Interviewer: Which surface of the target, a SnoaL-like domain-containing protein, does this minibinder cover?

The target sequence is: MELKDIANTLVDACRTQGETELLANHYHPDAVSVEAADYSGMGRETTGVEGIRGKHAWWNDTFEVHGGDVQGPFLHGNDRFAVIFKIECTEKATGERMDMTEVAIYTVADGKIVREEFFGTG

The starting binder is: SRRLRRVRRLIRHAKDFYKFMMEFIRKAGEEKSEELKRAGDPEKLERHERKVRRMQRRVREVFERAMRRLRKEERELEREQ

This is the structural model for those sequences.
């Protein structure tokens, strides 16, 4: 799968709530995720696609997502692309509102995403 | 203080995230194990179950390290109060 195709697939999945199939079909099993900040208290890094899936599930259980925006993809070379995410959410336990803008950098190898790293203000 | 409240929030999140992740891995692992048992492939089943145990061990190690760091930071901030 070419870089452009993977990048477009990711952006489409993010816009259509297709993250489960995205992780299953387009992530390397040992992919690494690095968050912009330590949101979970257990550090910024998660290794493995199953860990990433669990982190997404934890996020959805902990926060109420109200909306957001996805801009991209922005291709770089033959193995990377960027996406800009805006996320509007509230922590369920406290009612605290969070509005975030993050840039994600994805690295692709052998037609699979092997790394995602997020950058932004926490 | 604001810093102390943030550390205490992270401690709460770490405990909740750990429990959530361990249960998530356990449920997903069991579902796949039952599928592989029905397929009758004991070598794939054994490899799968080793992978699940390795993932759980990694999550536990990360949690223990994180709690040790956060509790130390909490104690330091409490002394400053």

Designer: It covers the target's loop from Asp38 to Gly43, the helix from Glu50 to Thr62, and Glu91 on a nearby strand. The binder's first helix lies across all three, while its second meets the loop around Met42. Every structure and binding outcome here is computed, not measured.

Interviewer: What does Leu10Ile/Met55Tyr do to the binder?

Designer: It is predicted to bind more weakly than the start. Leu10, on the first helix, rests against target Gly41, while Met55, on the second, has no lasting target contact. The variant cannot be placed reliably, so the cause is unclear.

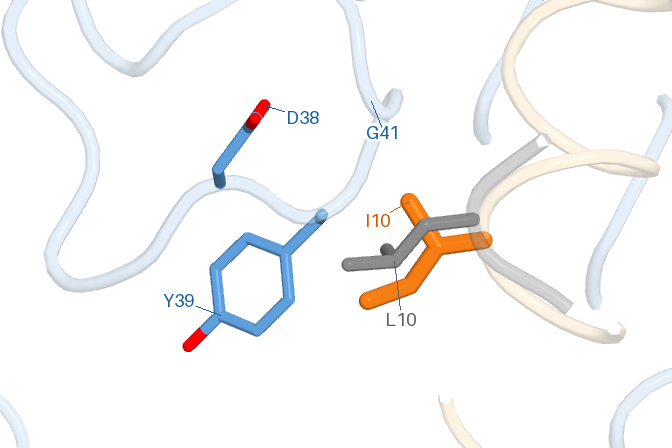
Leu10Ile is shown with the old side chain gray, the new one orange, and target Asp38, Tyr39 and Gly41 blue. These views use one predicted model apiece and draw its polar contacts as dashes; the text goes by what most predictions agree on, which may be fewer bonds.

Interviewer: And Val59Lys/Phe63Ile, on the second helix?

Designer: That is also a poorer predicted binder than the start. Phe63 lies against target Met42, which Val59 only grazes. The new arrangement is uncertain, but adding a charge and removing a ring may spoil the methionine's nonpolar surroundings.

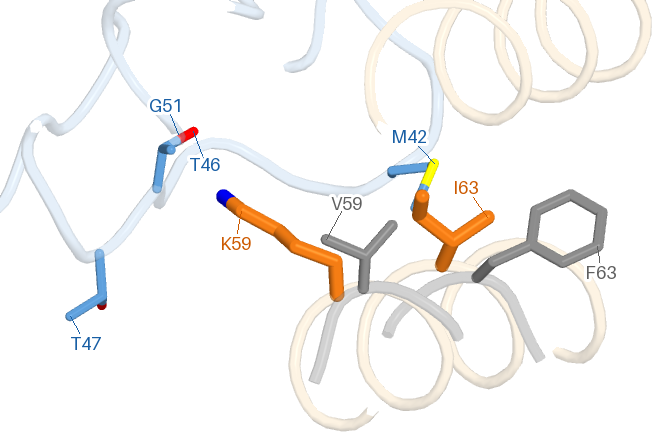
Val59Lys/Phe63Ile is laid onto the earlier pose, beside target Met42, Thr46, Thr47 and Gly51.

Interviewer: How does Asp16Leu/Ala66Val fare?

Designer: It is expected to be a much stronger binder and becomes the running best. On the first helix, Asp16 brushes target Trp58, while Leu16 also skims Asp61 and Thr62. Removing a negative charge near Asp61 plausibly helps. On the second helix, Val66 trades alanine's contact with target Met42 for a light touch on Gly41. Binder Ala14 and Tyr18 now meet Met42, although Arg69 loses its salt bridge to target Asp38. Neither substitution can be credited alone.

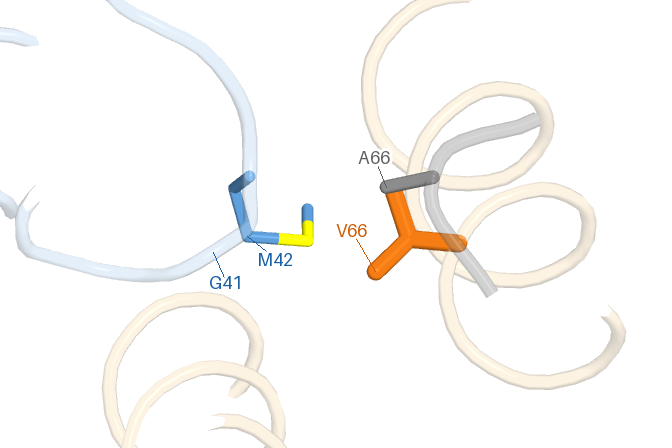
Ala66Val is shown near target Gly41 and Met42.

Interviewer: With those carried forward, what about His13Arg/Val66Ala?

Designer: It underperforms the running best in silico. His13 hydrogen-bonds to the target's Tyr39 backbone and Glu91 while nestling against Ser40, Trp58 and Thr62. Arginine keeps the backbone bond and forms a salt bridge with Glu91, but loses the packing, which suggests a compact ring fits better. Ala66 returns to target Met42, and binder Arg12 loses its own bridge to Glu91.

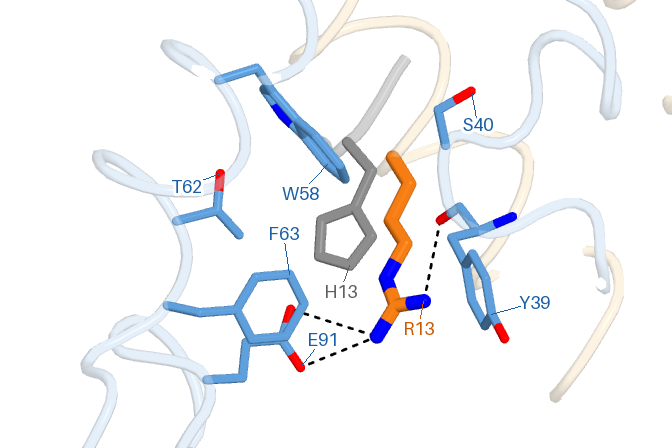
His13Arg is shown among target Tyr39, Ser40, Trp58, Thr62 and Glu91.

Interviewer: What happens with His13Phe/Phe20Gln?

Designer: This variant is expected to be a weaker binder. Phe13 fills the histidine's site, but without the hydrogen bonds to target Tyr39 and Glu91. Gln20 keeps most of phenylalanine's contacts along the target helix and hydrogen-bonds to Asp61. The cost could lie in lost polar bonds at 13, lost aromatic surface at 20, or both.

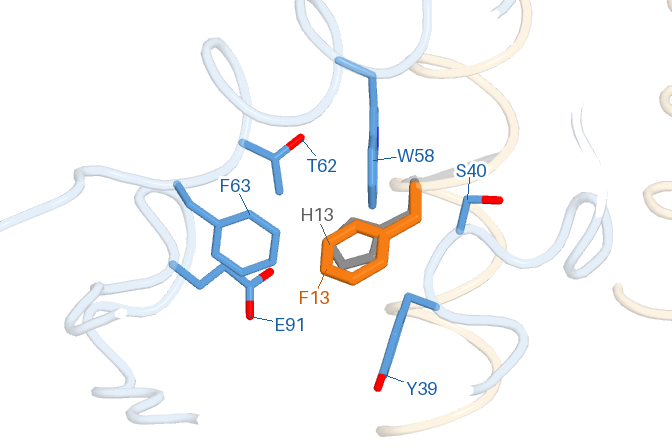
His13Phe is shown with target Tyr39, Ser40, Trp58, Phe63 and Glu91.

Interviewer: And Val59Tyr/Val66Leu?

Designer: It is predicted to bind far more weakly. Both valines sit at the edge of the target loop, Val59 by Met42 and Val66 by Gly41. Larger side chains may crowd that loop, though there is no dependable structure to confirm it.

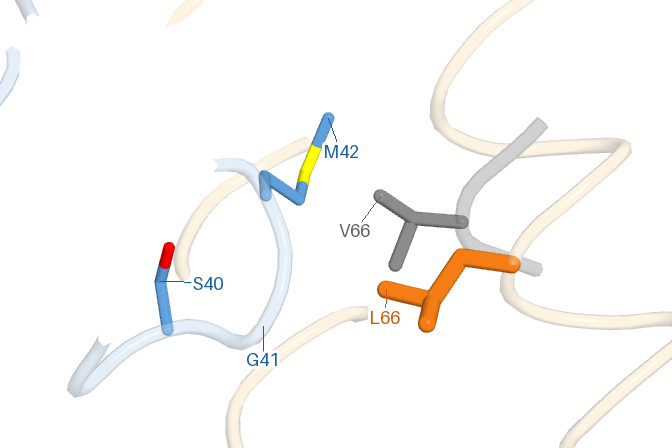
Val66Leu is shown beside target Ser40, Gly41 and Met42.

Interviewer: What about Arg12His/Phe63Trp?

Designer: That gives a much poorer predicted binder, whose placement is unresolved. Arg12 forms a salt bridge with target Glu91, which a shorter, mostly neutral histidine is unlikely to preserve. Tryptophan may also be too bulky where Phe63 meets target Met42.

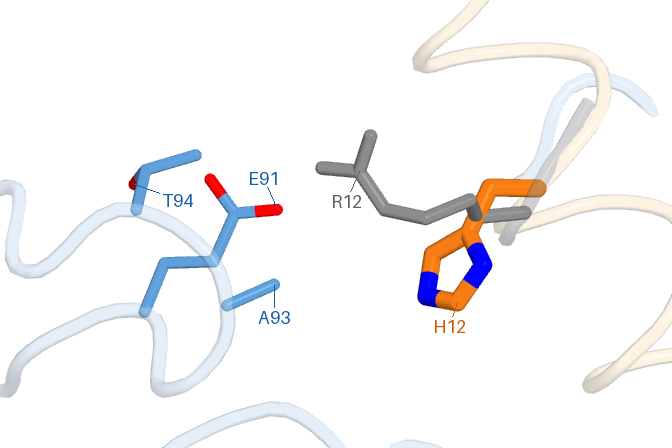
Arg12His is shown near target Glu91, Ala93 and Thr94.

Interviewer: How does Arg12Gln/Ala14Glu compare?

Designer: It underperforms the running best by a wide margin in silico. Ala14 lies close enough to target Ser40 for their backbones to hydrogen-bond, and it touches Met42. No clear binding mode emerges, but glutamate probably lacks room there, and Gln12 has no charge to pair with target Glu91.

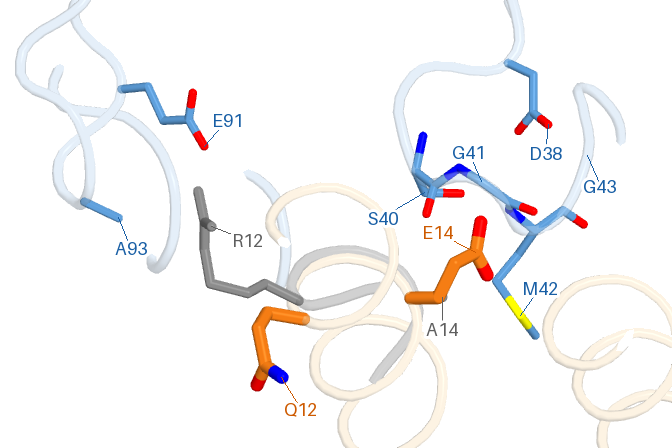
Arg12Gln/Ala14Glu is laid onto the earlier pose, near target Ser40, Gly41, Met42 and Glu91.

Interviewer: And Phe20Asp/Arg58Ala?

Designer: It is expected to be a far weaker binder. Phe20 covers target Gly54, Ala57, Trp58 and Asp61, whereas Arg58, on the second helix, hardly reaches target Thr47. The new contacts are uncertain, but aspartate would remove that cover and put a negative charge beside Asp61.

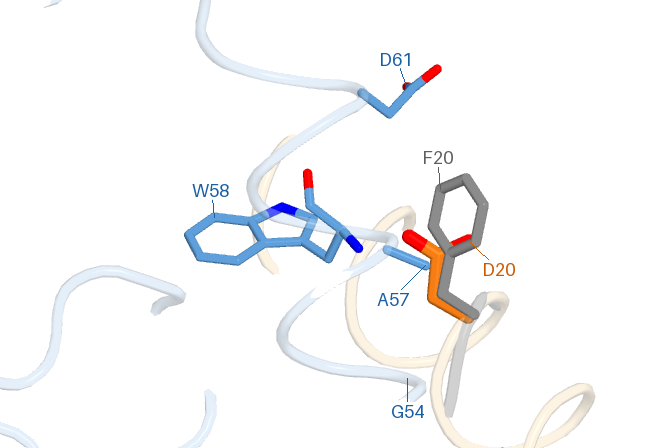
Phe20Asp is laid onto the earlier pose, facing target Gly54, Ala57, Trp58 and Asp61.

Interviewer: What comes of His13Phe/Ala14Val?

Designer: A much poorer predicted binder, with no settled position on the target. Phenylalanine cannot make histidine's side-chain hydrogen bonds, and branched valine may push the binder's backbone away from target Ser40.

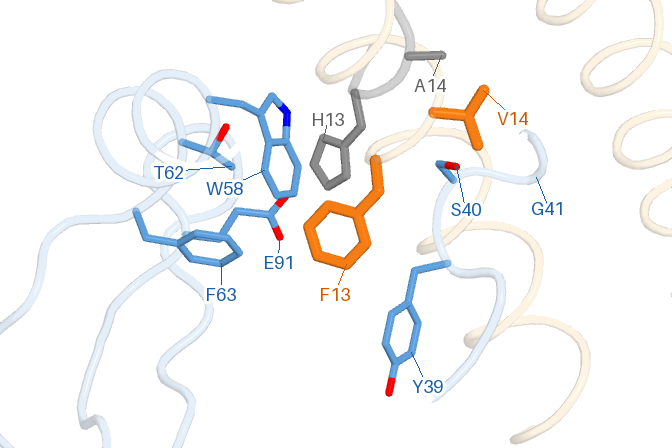
His13Phe/Ala14Val is shown with target Tyr39, Ser40, Gly41, Trp58 and Glu91.

Interviewer: And His13Phe/Ala28Lys?

Designer: This too is predicted to bind far more weakly. Ala28, further along the first helix, touches target Glu50. Lysine might seem a natural partner for that acid, yet paired with the loss of His13 it yields no trustworthy complex. The contacts do not explain the size of the drop.

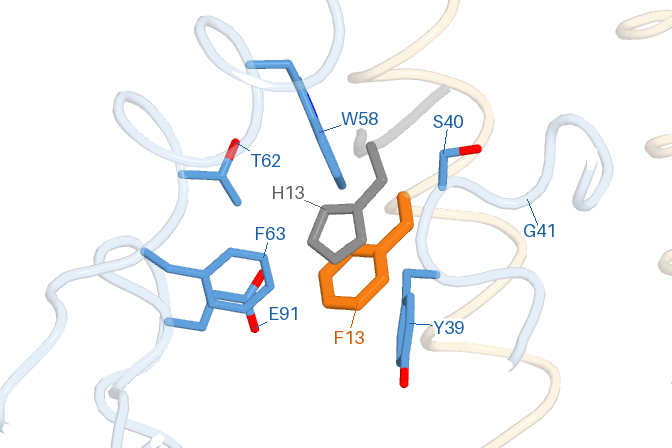
His13Phe is shown near target Tyr39, Ser40, Trp58, Thr62 and Glu91.

Interviewer: What does Leu10Asn/Ala14Lys do?

Designer: In silico, it underperforms heavily. Leu10 lightly skirts the target loop from Asp38 to Gly41, and Ala14 sits tight against Ser40 and Met42. The variant's geometry is unreliable, but a long, charged lysine could disrupt that fit. Position 14 seems to need a small residue, although each replacement comes with another substitution.

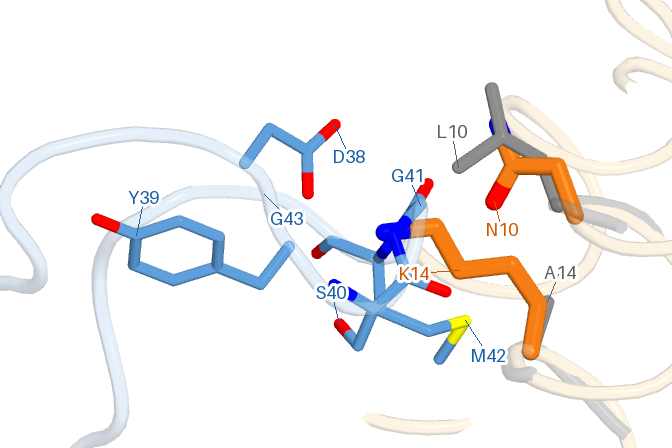
Leu10Asn/Ala14Lys is laid onto the earlier pose, along target Asp38 to Gly43.

Interviewer: How about Phe20Tyr?

Designer: It is predicted to bind more tightly and becomes the running best. The ring still covers target Gly54, Ala57, Trp58 and Asp61, and tyrosine adds a hydrogen bond to Asp61. Binder Leu16 also settles against Trp58 and Asp61. The gain belongs to this lone substitution, probably because it adds a polar bond without sacrificing packing.

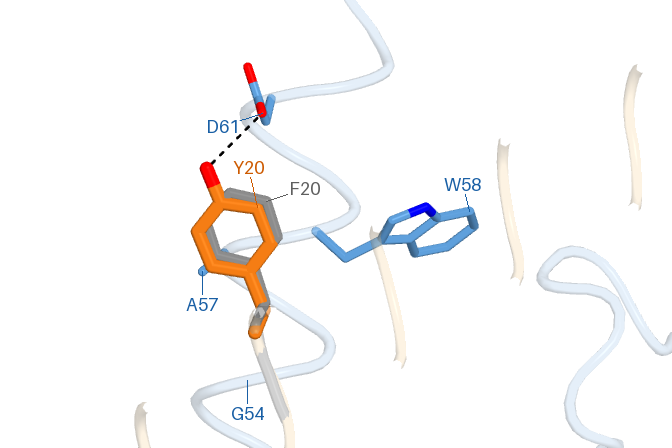
Phe20Tyr is shown against target Gly54, Ala57, Trp58 and Asp61.

Interviewer: With Tyr20 in place, what about Met21Val/Val62Lys?

Designer: It is a better predicted binder, so both substitutions join the running best. Met21 touches target Thr46 and Gly51, while Val21 sits over Gly51 and Gly54, a flat patch that may suit a short side chain. On the second helix, Lys62 keeps valine's contact with target Met42 and adds a hydrogen bond to its backbone. Binder Val66 gains contact with Met42 as Tyr18 loses it. Either substitution could be responsible.

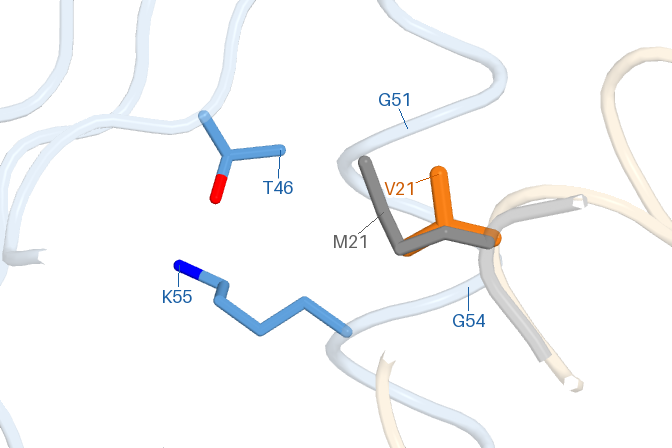
Met21Val is shown with target Thr46, Gly51, Gly54 and Lys55.

Interviewer: And Tyr20His/Phe24Ala?

Designer: It is predicted to bind about as tightly, so the running best stands. His20 reproduces tyrosine's packing and its bond to target Asp61. Phe24 spreads over target Glu50, Arg53, Gly54 and Ala57, a surface alanine scarcely reaches. That broad contact may therefore be dispensable, unless His20 offsets its loss.

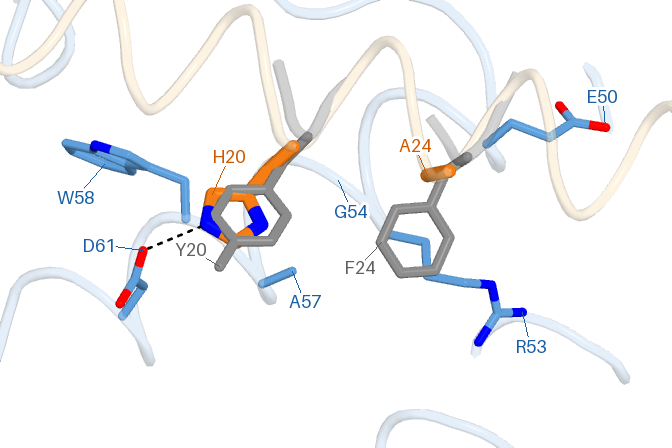
Tyr20His/Phe24Ala is shown along target Glu50, Arg53, Gly54, Ala57, Trp58 and Asp61.

Interviewer: What about Tyr20His/Val66Ala?

Designer: It performs about the same in silico and is not carried forward. His20 again bonds to target Asp61, and Ala66 touches Met42 as valine does. This hints that Leu16 matters more than Val66 in their joint gain, and that arginine is the liability in His13Arg/Val66Ala, though neither effect is isolated.

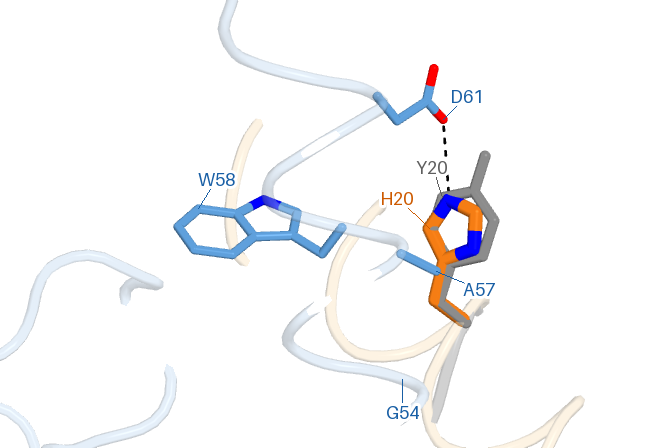
Tyr20His is shown beside target Gly54, Ala57, Trp58 and Asp61.

Interviewer: Which design is best overall?

Designer: The one carrying Asp16Leu/Phe20Tyr/Met21Val/Val62Lys/Ala66Val. It is expected to be a much stronger binder than the start, and its interface is modelled with confidence.

Its sequence is: SRRLRRVRRLIRHAKLFYKYVMEFIRKAGEEKSEELKRAGDPEKLERHERKVRRMQRRVREKFERVMRRLRKEERELEREQ

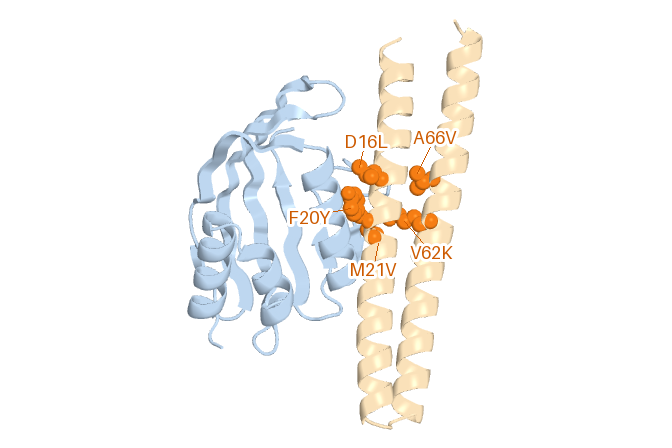
The final complex is shown with the target pale blue, the binder pale orange, and side chains that differ from the start as orange spheres.

Interviewer: So what does this target want from a binder?

Designer: The predictions favor a first helix that spans the target's loop and helix. At one end, that means positively charged Arg12 and hydrogen-bonding His13 facing target Glu91, with small Ala14 letting the backbone reach Ser40. In the middle, nonpolar Leu16 and Phe17 lie against target Trp58, though Phe17 is never varied. Position 20 does best with a ring that can hydrogen-bond to target Asp61, either tyrosine or apparently histidine. Compact Val21 suits the target's glycines, while positions 24 and 66 seem to tolerate alanine.

On the second helix, the predictions favor surrounding target Met42 with Phe63, a small nonpolar residue at 66, and Lys62 reaching its backbone. They disfavor acidic residues near target Asp61, larger side chains at 14, replacing Arg12, His13 or Phe63, and extra bulk at 59 and 66. Those cautions all rest on paired substitutions, so each is an inference.